# Minibinder substitutions against an Actinomadura PqqD family protein

The target was a PqqD family protein from Actinomadura.

Target sequence: MTTKYSIARYRAEARREPFAVELDSGDTLAILPPKSASVLELDPSLSTAEVLKRLAGDSYQALVDAVGDEDASVLVAVMKDMQKHFGLGG

Starting binder sequence: MTPEEKERALVAALEAKLNDLDMQINIRRKIKERGGPGLGRPFQRELERFERSAERVIREQRRRARRLSPANRRRIERQIDDIERRLKRLVNG

Folding the sequences together gives this model.
């Protein structure tokens, strides 16, 4: 009875939409869900930037470019919402 | 930067770090709850390594929080204490 489960089934059940951030330009930055390997590499000693890089993946630089000149509270808010959207928060 | 701006920046940095720790604890808690007996000793060793690293980081955040005004310090310290309780439950519970 234990052979019914497959990675494909879990993949389908876990699917999440990209995290979409509307930029000042009017464009949308769509951040894909992080891969399991990236999440498993998270460690308490990582800097906030290192954590963000693993969560945002290929979108990291675009996100940094978008909010880098904003107050730090903006980045904190974005990170909180992103983590929640991906089902990684409490 | 004004003193008020410096304090706001420190609060934001502390909250970001605490949020990162909370996320990492929750990830492992969900794995533990869903994995059950199949995870075994390698997972428990990983949790213990994680706890040691997290405790070091928590001590660092407590040191940083001492520079805050009394009201902000109490608020941040309560968040740190909550995270530490959840960390202990994760590893020992």
């Amino acid at each position: 009875m234990t052979t019914k489960y497959s990675i494909a089934r879990y993949r389908a059940e876990a699917r999440r939409e990209p995290f979409a951030v509307e930029l000042d330009s009017g464009d949308t930055l769509a951040i894909l869900p992080p891969k399991s390997a990236s999440v498993l590499e998270l460690d308490p000693s990582l800097s906030t930037a290192e954590v963000l890089k693993r969560l945002a993946g290929d979108s990291y630089q675009a996100l940094v470019d978008a909010v880098g000149d904003e107050d730090a509270s903006v980045l904190v808010a974005v990170m909180k919402d992103m983590q929640k959207h991906f089902g990684l928060g409490g | 930067m004004t003193p008020e701006e410096k304090e706001r920046a420190l609060v934001a940095a502390l909250e970001a770090k605490l949020n990162d720790l909370d996320m990492q604890i929750n990830i492992r808690r969900k794995i533990k709850e869903r994995g059950g007996p199949g995870l075994g000793r390698p997972f428990q060793r990983e949790l213990e390594r994680f706890e040691r690293s997290a405790e070091r980081v928590i001590r660092e955040q407590r040191r940083r929080a001492r520079r805050l005004s009394p009201a902000n310090r109490r608020r941040i310290e309560r968040q740190i204490d909550d995270i530490e309780r959840r960390l202990k439950r994760l590893v020992n519970g």

All structures and binding effects described here were computed, not measured.

Mutant 1. The substitution was glutamine in place of Asn19, in the binder's first helix, and the predicted verdict was neutral for binding. Both amides lay against target Lys80, but the longer one lost a hydrogen bond to target Gln83, which suggested that this bond mattered little. The starting design remained the baseline.

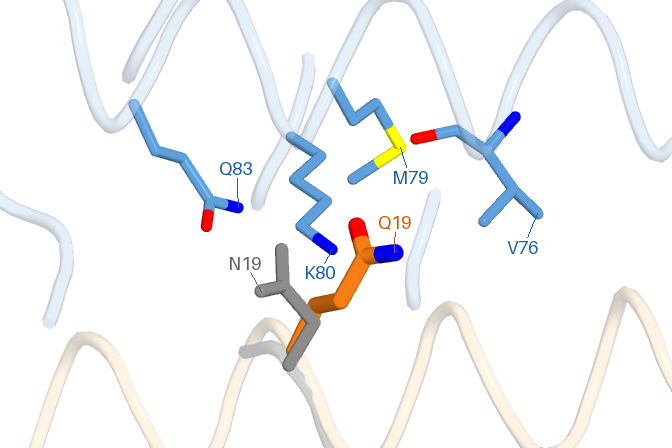
Glutamine (orange) in place of binder Asn19 (gray), with target Val76, Met79, Lys80 and Gln83 in blue. Only one of the repeated predictions is pictured each time, with dashes for its possible hydrogen bonds; the text goes by what most predictions agree on, which may be fewer bonds.

Mutant 2. With threonine in place of Val57, in the binder's second helix, predicted binding held steady. Threonine kept valine's contact with target Pro44 and added a hydrogen bond to its backbone, without evident benefit. Valine stayed.

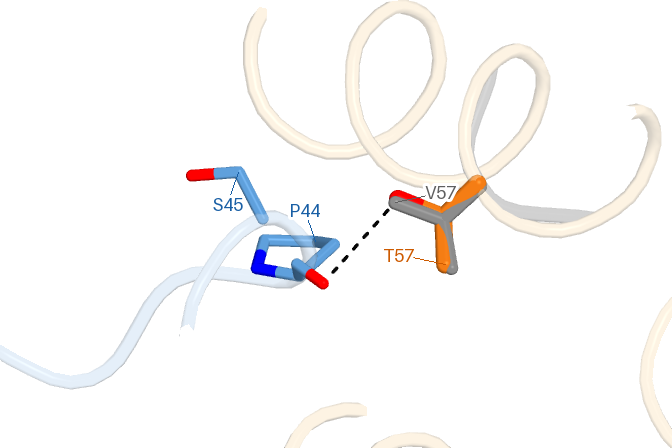
Threonine in place of binder Val57, with target Pro44 and Ser45.

Mutant 3. Given glutamate in place of Asp20 in the first helix and threonine in place of Ser53 in the second, the binder was expected to hold the target more tightly. Glu20 kept the contact with target Val51 and, being one carbon longer, also reached and hydrogen-bonded to target Thr48. Thr53 touched target Ser45 as well as Pro44. Elsewhere, binder Ala16 met target Val76, while binder Lys17 lost its bond to target Pro44 and binder Asn19 its contact with target Lys80. Neither substitution could be credited alone, and both entered the baseline.

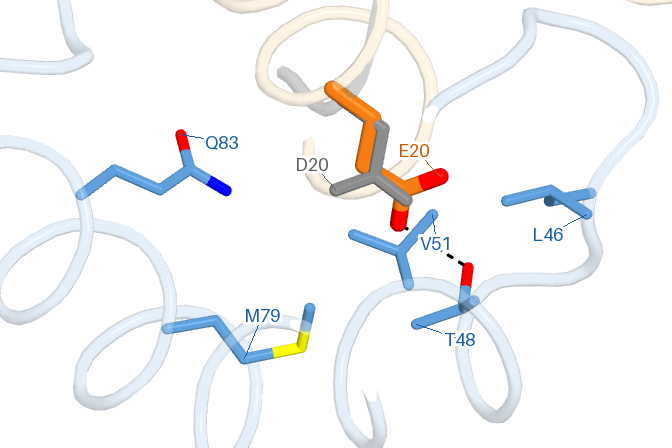
Glutamate in place of binder Asp20, with target Leu46, Thr48, Val51, Met79 and Gln83.

Mutant 4. Methionine in place of Gln24, in the binder's first helix, was predicted to stabilize binding. Both side chains rested on target Leu42, Asp43 and Pro44, though only glutamine hydrogen-bonded to the Asp43 backbone. A flexible nonpolar chain probably suited the loop's leucine and proline well enough to outweigh that loss. Met24 was carried forward.

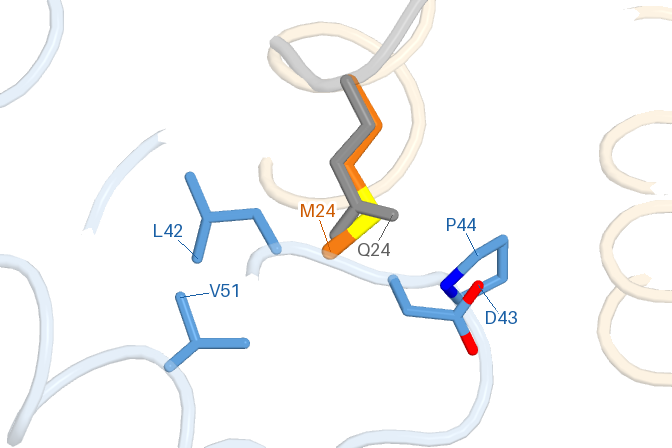
Methionine in place of binder Gln24, with target Leu42, Asp43, Pro44 and Val51.

Mutant 5. With alanine in place of Leu18, in the binder's first helix, modelled binding improved. Neither residue touched the target consistently, so direct contacts did not explain the gain. Binder Asn26 acquired a hydrogen bond to the backbone of target Gly89, perhaps through a small shift of the helix. Ala18 joined the baseline.

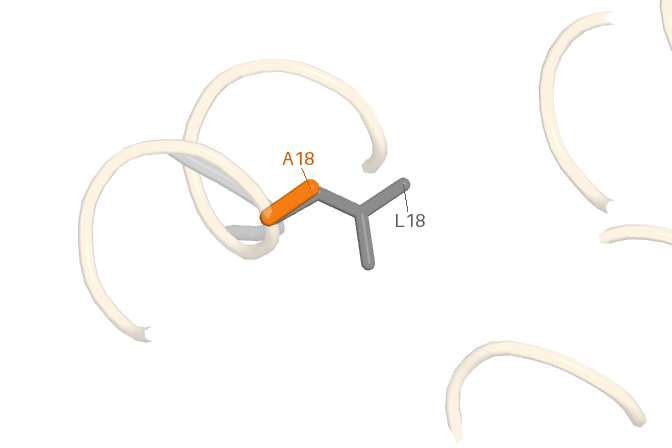
Alanine in place of binder Leu18, with no target residue near enough to draw.

Mutant 6. Were isoleucine adopted in place of Val57, in the binder's second helix, the target was expected to be held about equally tightly. The larger side chain still met only target Pro44, making it the third beta-branched residue to serve similarly here. The baseline was unchanged.

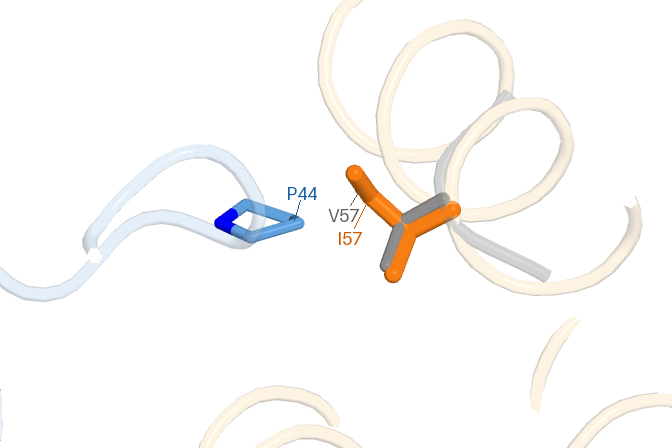
Isoleucine in place of binder Val57, with target Pro44.

Mutant 7. The substitution was leucine in place of Glu20, in the binder's first helix, and it was computed to destabilize binding. Leucine touched target Thr48 and Val51, and newly Met79, but could not hydrogen-bond to Thr48. Binder Lys17 regained its bond to target Pro44, while binder Asn19, Asp22 and Met23 lost contacts with target Lys80, Gly90 and Leu42, respectively. Glutamate's polar tip seemed more useful than extra nonpolar contact, and Glu20 stayed.

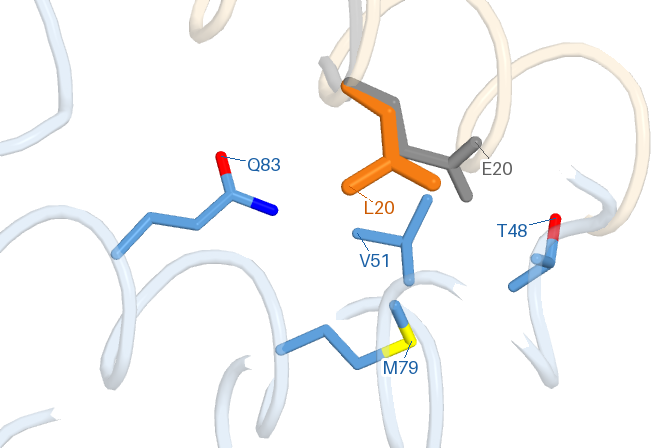
Leucine in place of binder Glu20, with target Thr48, Val51, Met79 and Gln83.

Mutant 8. With leucine in place of Met23, in the binder's first helix, predicted binding weakened. Leucine met the same target residues: Leu42, Leu55, Gln83 and Leu88. However, binder Asn19 and Ile27 parted from target Lys80 and Leu88, and binder Asn26 lost its bond to target Gly89. The branched chain may have fitted this largely hydrophobic patch less well, displacing its neighbours. Methionine was retained.

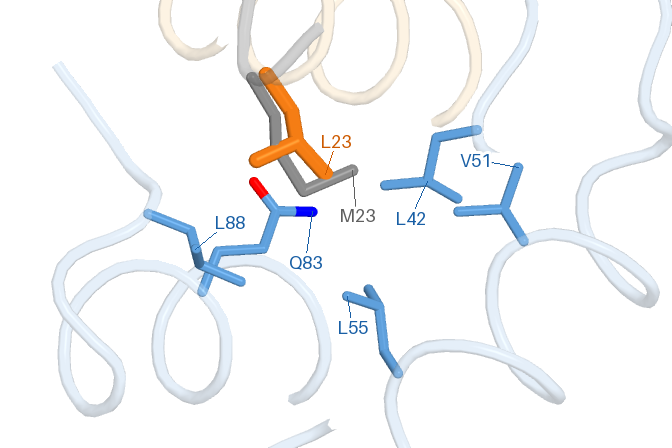
Leucine in place of binder Met23, with target Leu42, Val51, Leu55, Gln83 and Leu88.

Mutant 9. Given isoleucine in place of Leu21, in its first helix, the binder was expected to hold the target about as tightly. Leucine's contact with target Pro44 disappeared, so it was apparently dispensable, perhaps because several other binder residues surrounded that proline. The substitution was not kept.

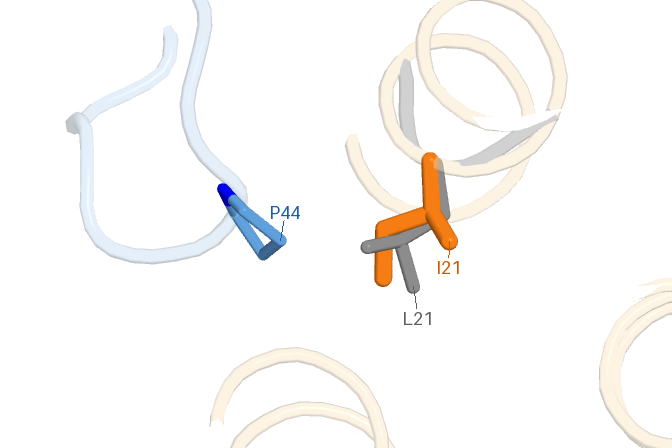
Isoleucine in place of binder Leu21, with target Pro44.

Mutant 10. Aspartate in place of Asn19 and arginine in place of Met24, both in the binder's first helix, were predicted to destabilize binding severely. Asn19 had touched target Lys80, and Met24 the target loop from Leu42 to Pro44. The mutant could not be placed reliably on the target, so its contacts were unknown. Putting a charge on a largely nonpolar surface was one possible cause, but neither substitution was tested alone. Both were dropped.

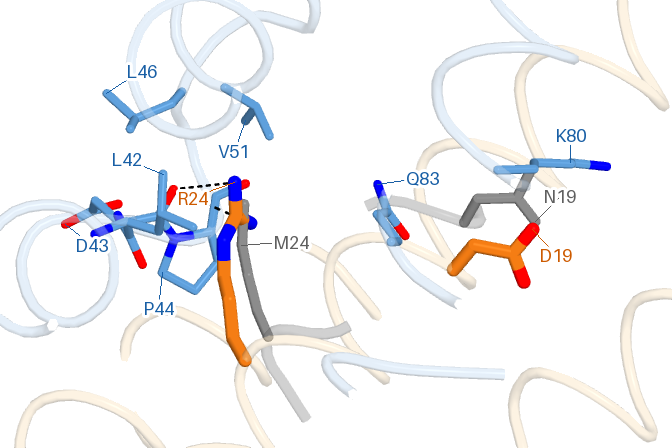
Arginine in place of binder Met24 and aspartate in place of Asn19, with target residues including Leu42, Asp43, Pro44 and Lys80.

Mutant 11. With leucine in place of Glu20 and glutamine in place of Met23, in the binder's first helix, modelled binding weakened greatly. No dependable bound arrangement emerged. Leu20 alone had cost less, which suggested that a polar amide facing target Leu42, Leu55 and Leu88 added to the damage. The baseline stood.

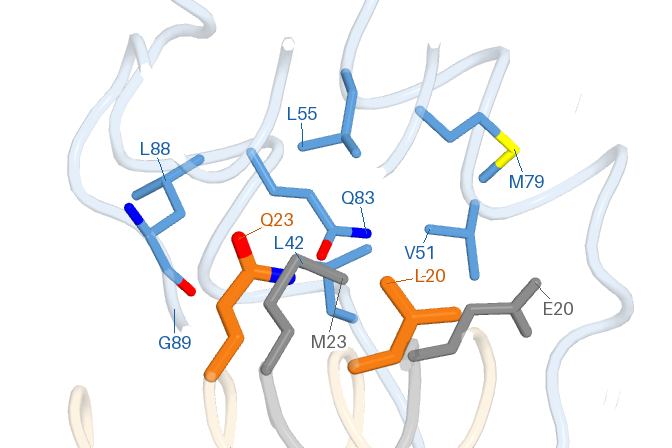
Glutamine in place of binder Met23 and leucine in place of Glu20, with target residues including Leu42, Val51, Leu55 and Leu88.

Mutant 12. Were glutamate adopted in place of Asp22, in the binder's first helix, the predicted hold on the target would be much the same. Aspartate had hydrogen-bonded to the backbone of target Gly90, whereas glutamate made no lasting contact. A bond to the possibly mobile chain end seemed worth little. Asp22 remained.

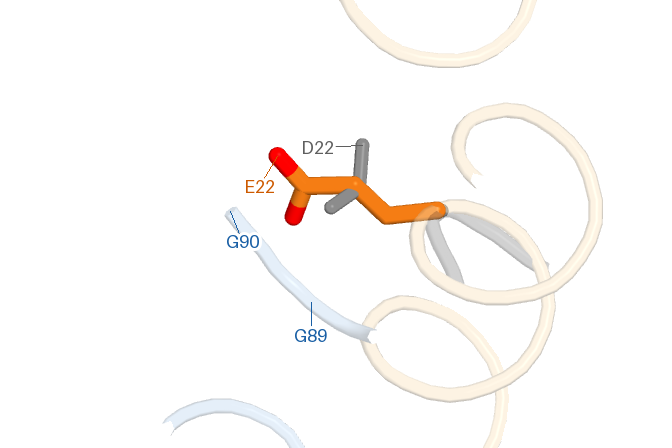
Glutamate in place of binder Asp22, with target Gly89 and Gly90.

Mutant 13. The substitution was leucine in place of Ile31, in the binder's first helix, and the computed verdict was neutral for binding. Isoleucine had only grazed target Leu40 and leucine found no regular partner, consistent with a peripheral position. Binder Thr53 picked up contact with target Ser45. The baseline did not change.

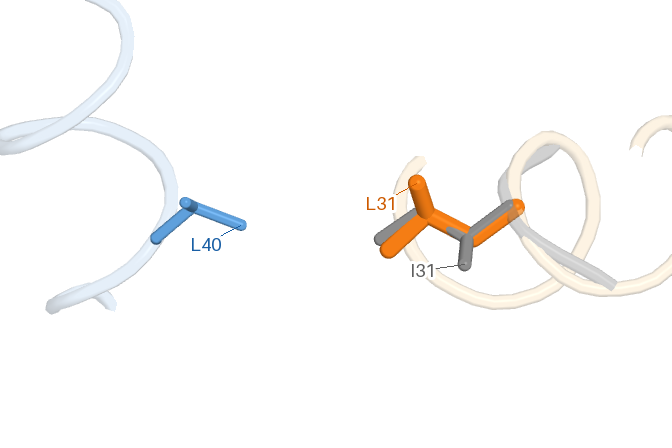
Leucine in place of binder Ile31, with target Leu40.

Mutant 14. With threonine in place of Lys30, in the binder's first helix, predicted binding held steady. The shorter side chain gave up lysine's hydrogen bond to the backbone of target Gly87, again suggesting that bonds to the target's tail contributed little. Lysine stayed.

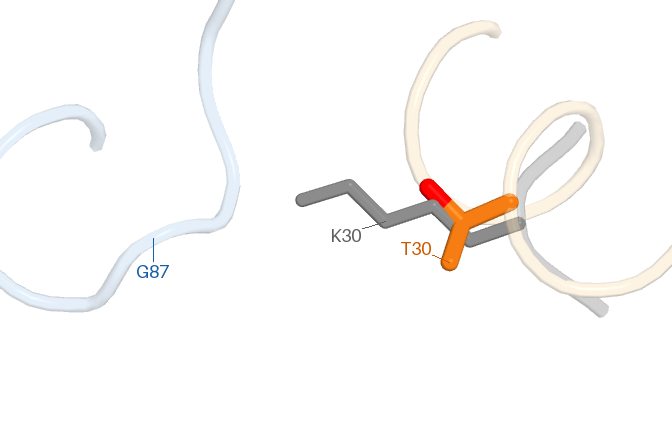
Threonine in place of binder Lys30, with target Gly87.

Mutant 15. Given tryptophan in place of Asn19, in its first helix, the binder was expected to hold the target far more weakly. Tryptophan kept the contact with target Lys80 and added one with Gln83, so the contacts alone did not explain the drop. Since glutamine had been tolerated, the rigid ring was possibly too bulky beside this target helix. It was not kept.

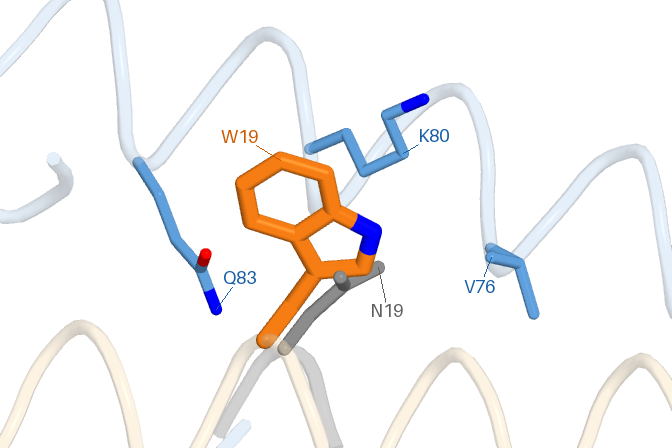
Tryptophan in place of binder Asn19, with target Val76, Lys80 and Gln83.

Mutant 16. Glutamine in place of Lys17 and tyrosine in place of Asn26, in the binder's first helix, were together predicted to be neutral for binding. Gln17 lost the backbone bond to target Leu46 and merely brushed Thr48. Tyr26 lay against target Leu88 and Gly89 without asparagine's bond to Gly89. Binder Glu20 and Thr53 gained contacts, while binder Asn19, Asp22 and Lys30 lost theirs. Gains and losses may have cancelled, and neither substitution was retained.

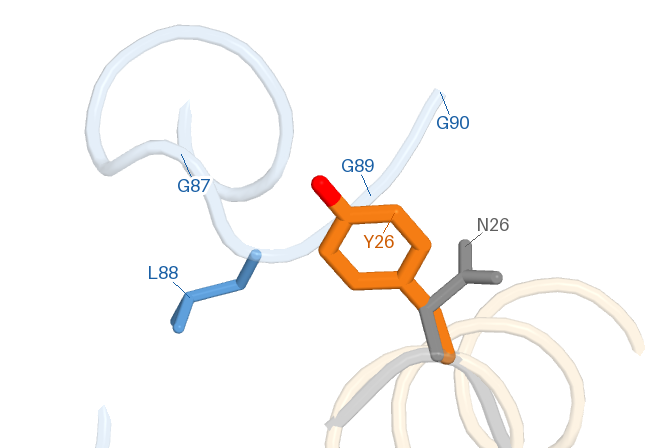
Tyrosine in place of binder Asn26, with target Gly87, Leu88, Gly89 and Gly90.

Mutant 17. With leucine in place of Glu15 in the binder's first helix and aspartate in place of Thr53 in its second, modelled binding stayed about level. Position 15 only skimmed target Val76 either way. Asp53 still touched target Pro44 but brought its negative charge near target Asp43, and binder Ala54 lost contact with that proline. No net penalty appeared for the pair, and the baseline stood.

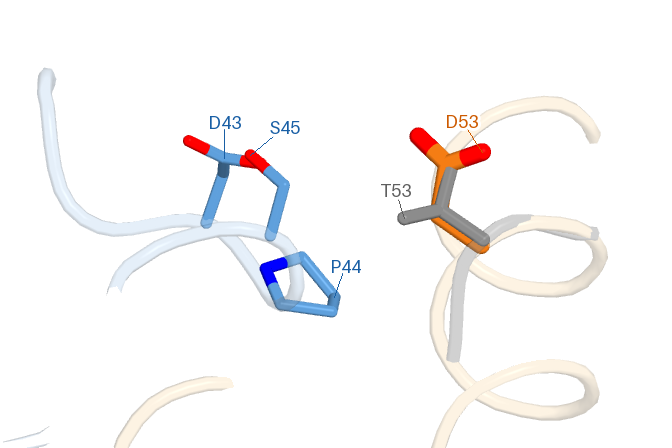
Aspartate in place of binder Thr53, with target Asp43, Pro44 and Ser45.

The best design overall was mutant 5, which carried Ala18, Glu20, Met24 and Thr53. It was predicted to bind far better than the starting design, and its interface was modelled with confidence.

Final binder sequence: MTPEEKERALVAALEAKANELDMMINIRRKIKERGGPGLGRPFQRELERFERTAERVIREQRRRARRLSPANRRRIERQIDDIERRLKRLVNG

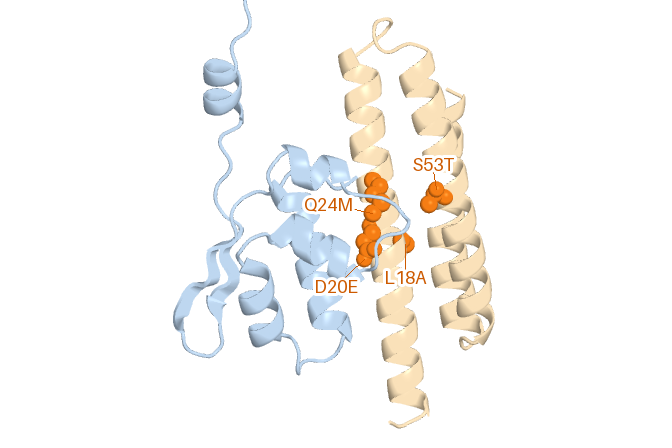
The final complex, with the target pale blue, the binder pale orange and side chains that differ from the start as orange spheres.

The predictions favored an interface carried mainly by the binder's first helix. At position 20 they preferred glutamate, long and polar enough to hydrogen-bond to target Thr48. They favored flexible, nonpolar methionine at 23, among target Leu42, Leu55 and Leu88, and at 24, against the target loop from Leu42 to Pro44. Alanine was preferred to leucine at 18, apparently indirectly. Binder Phe50, Thr53, Ala54 and Val57 covered target Pro44 from the second helix, with some latitude at 57.

The predictions disfavored tryptophan at binder position 19, leucine at 20 or 23, and the pairs Asp19 with Arg24 and Leu20 with Gln23. The substitutions tried at 21, 22, 30 and 31 made little difference, so side-chain fit at the centre of the interface appeared to matter more than individual contacts at its edges.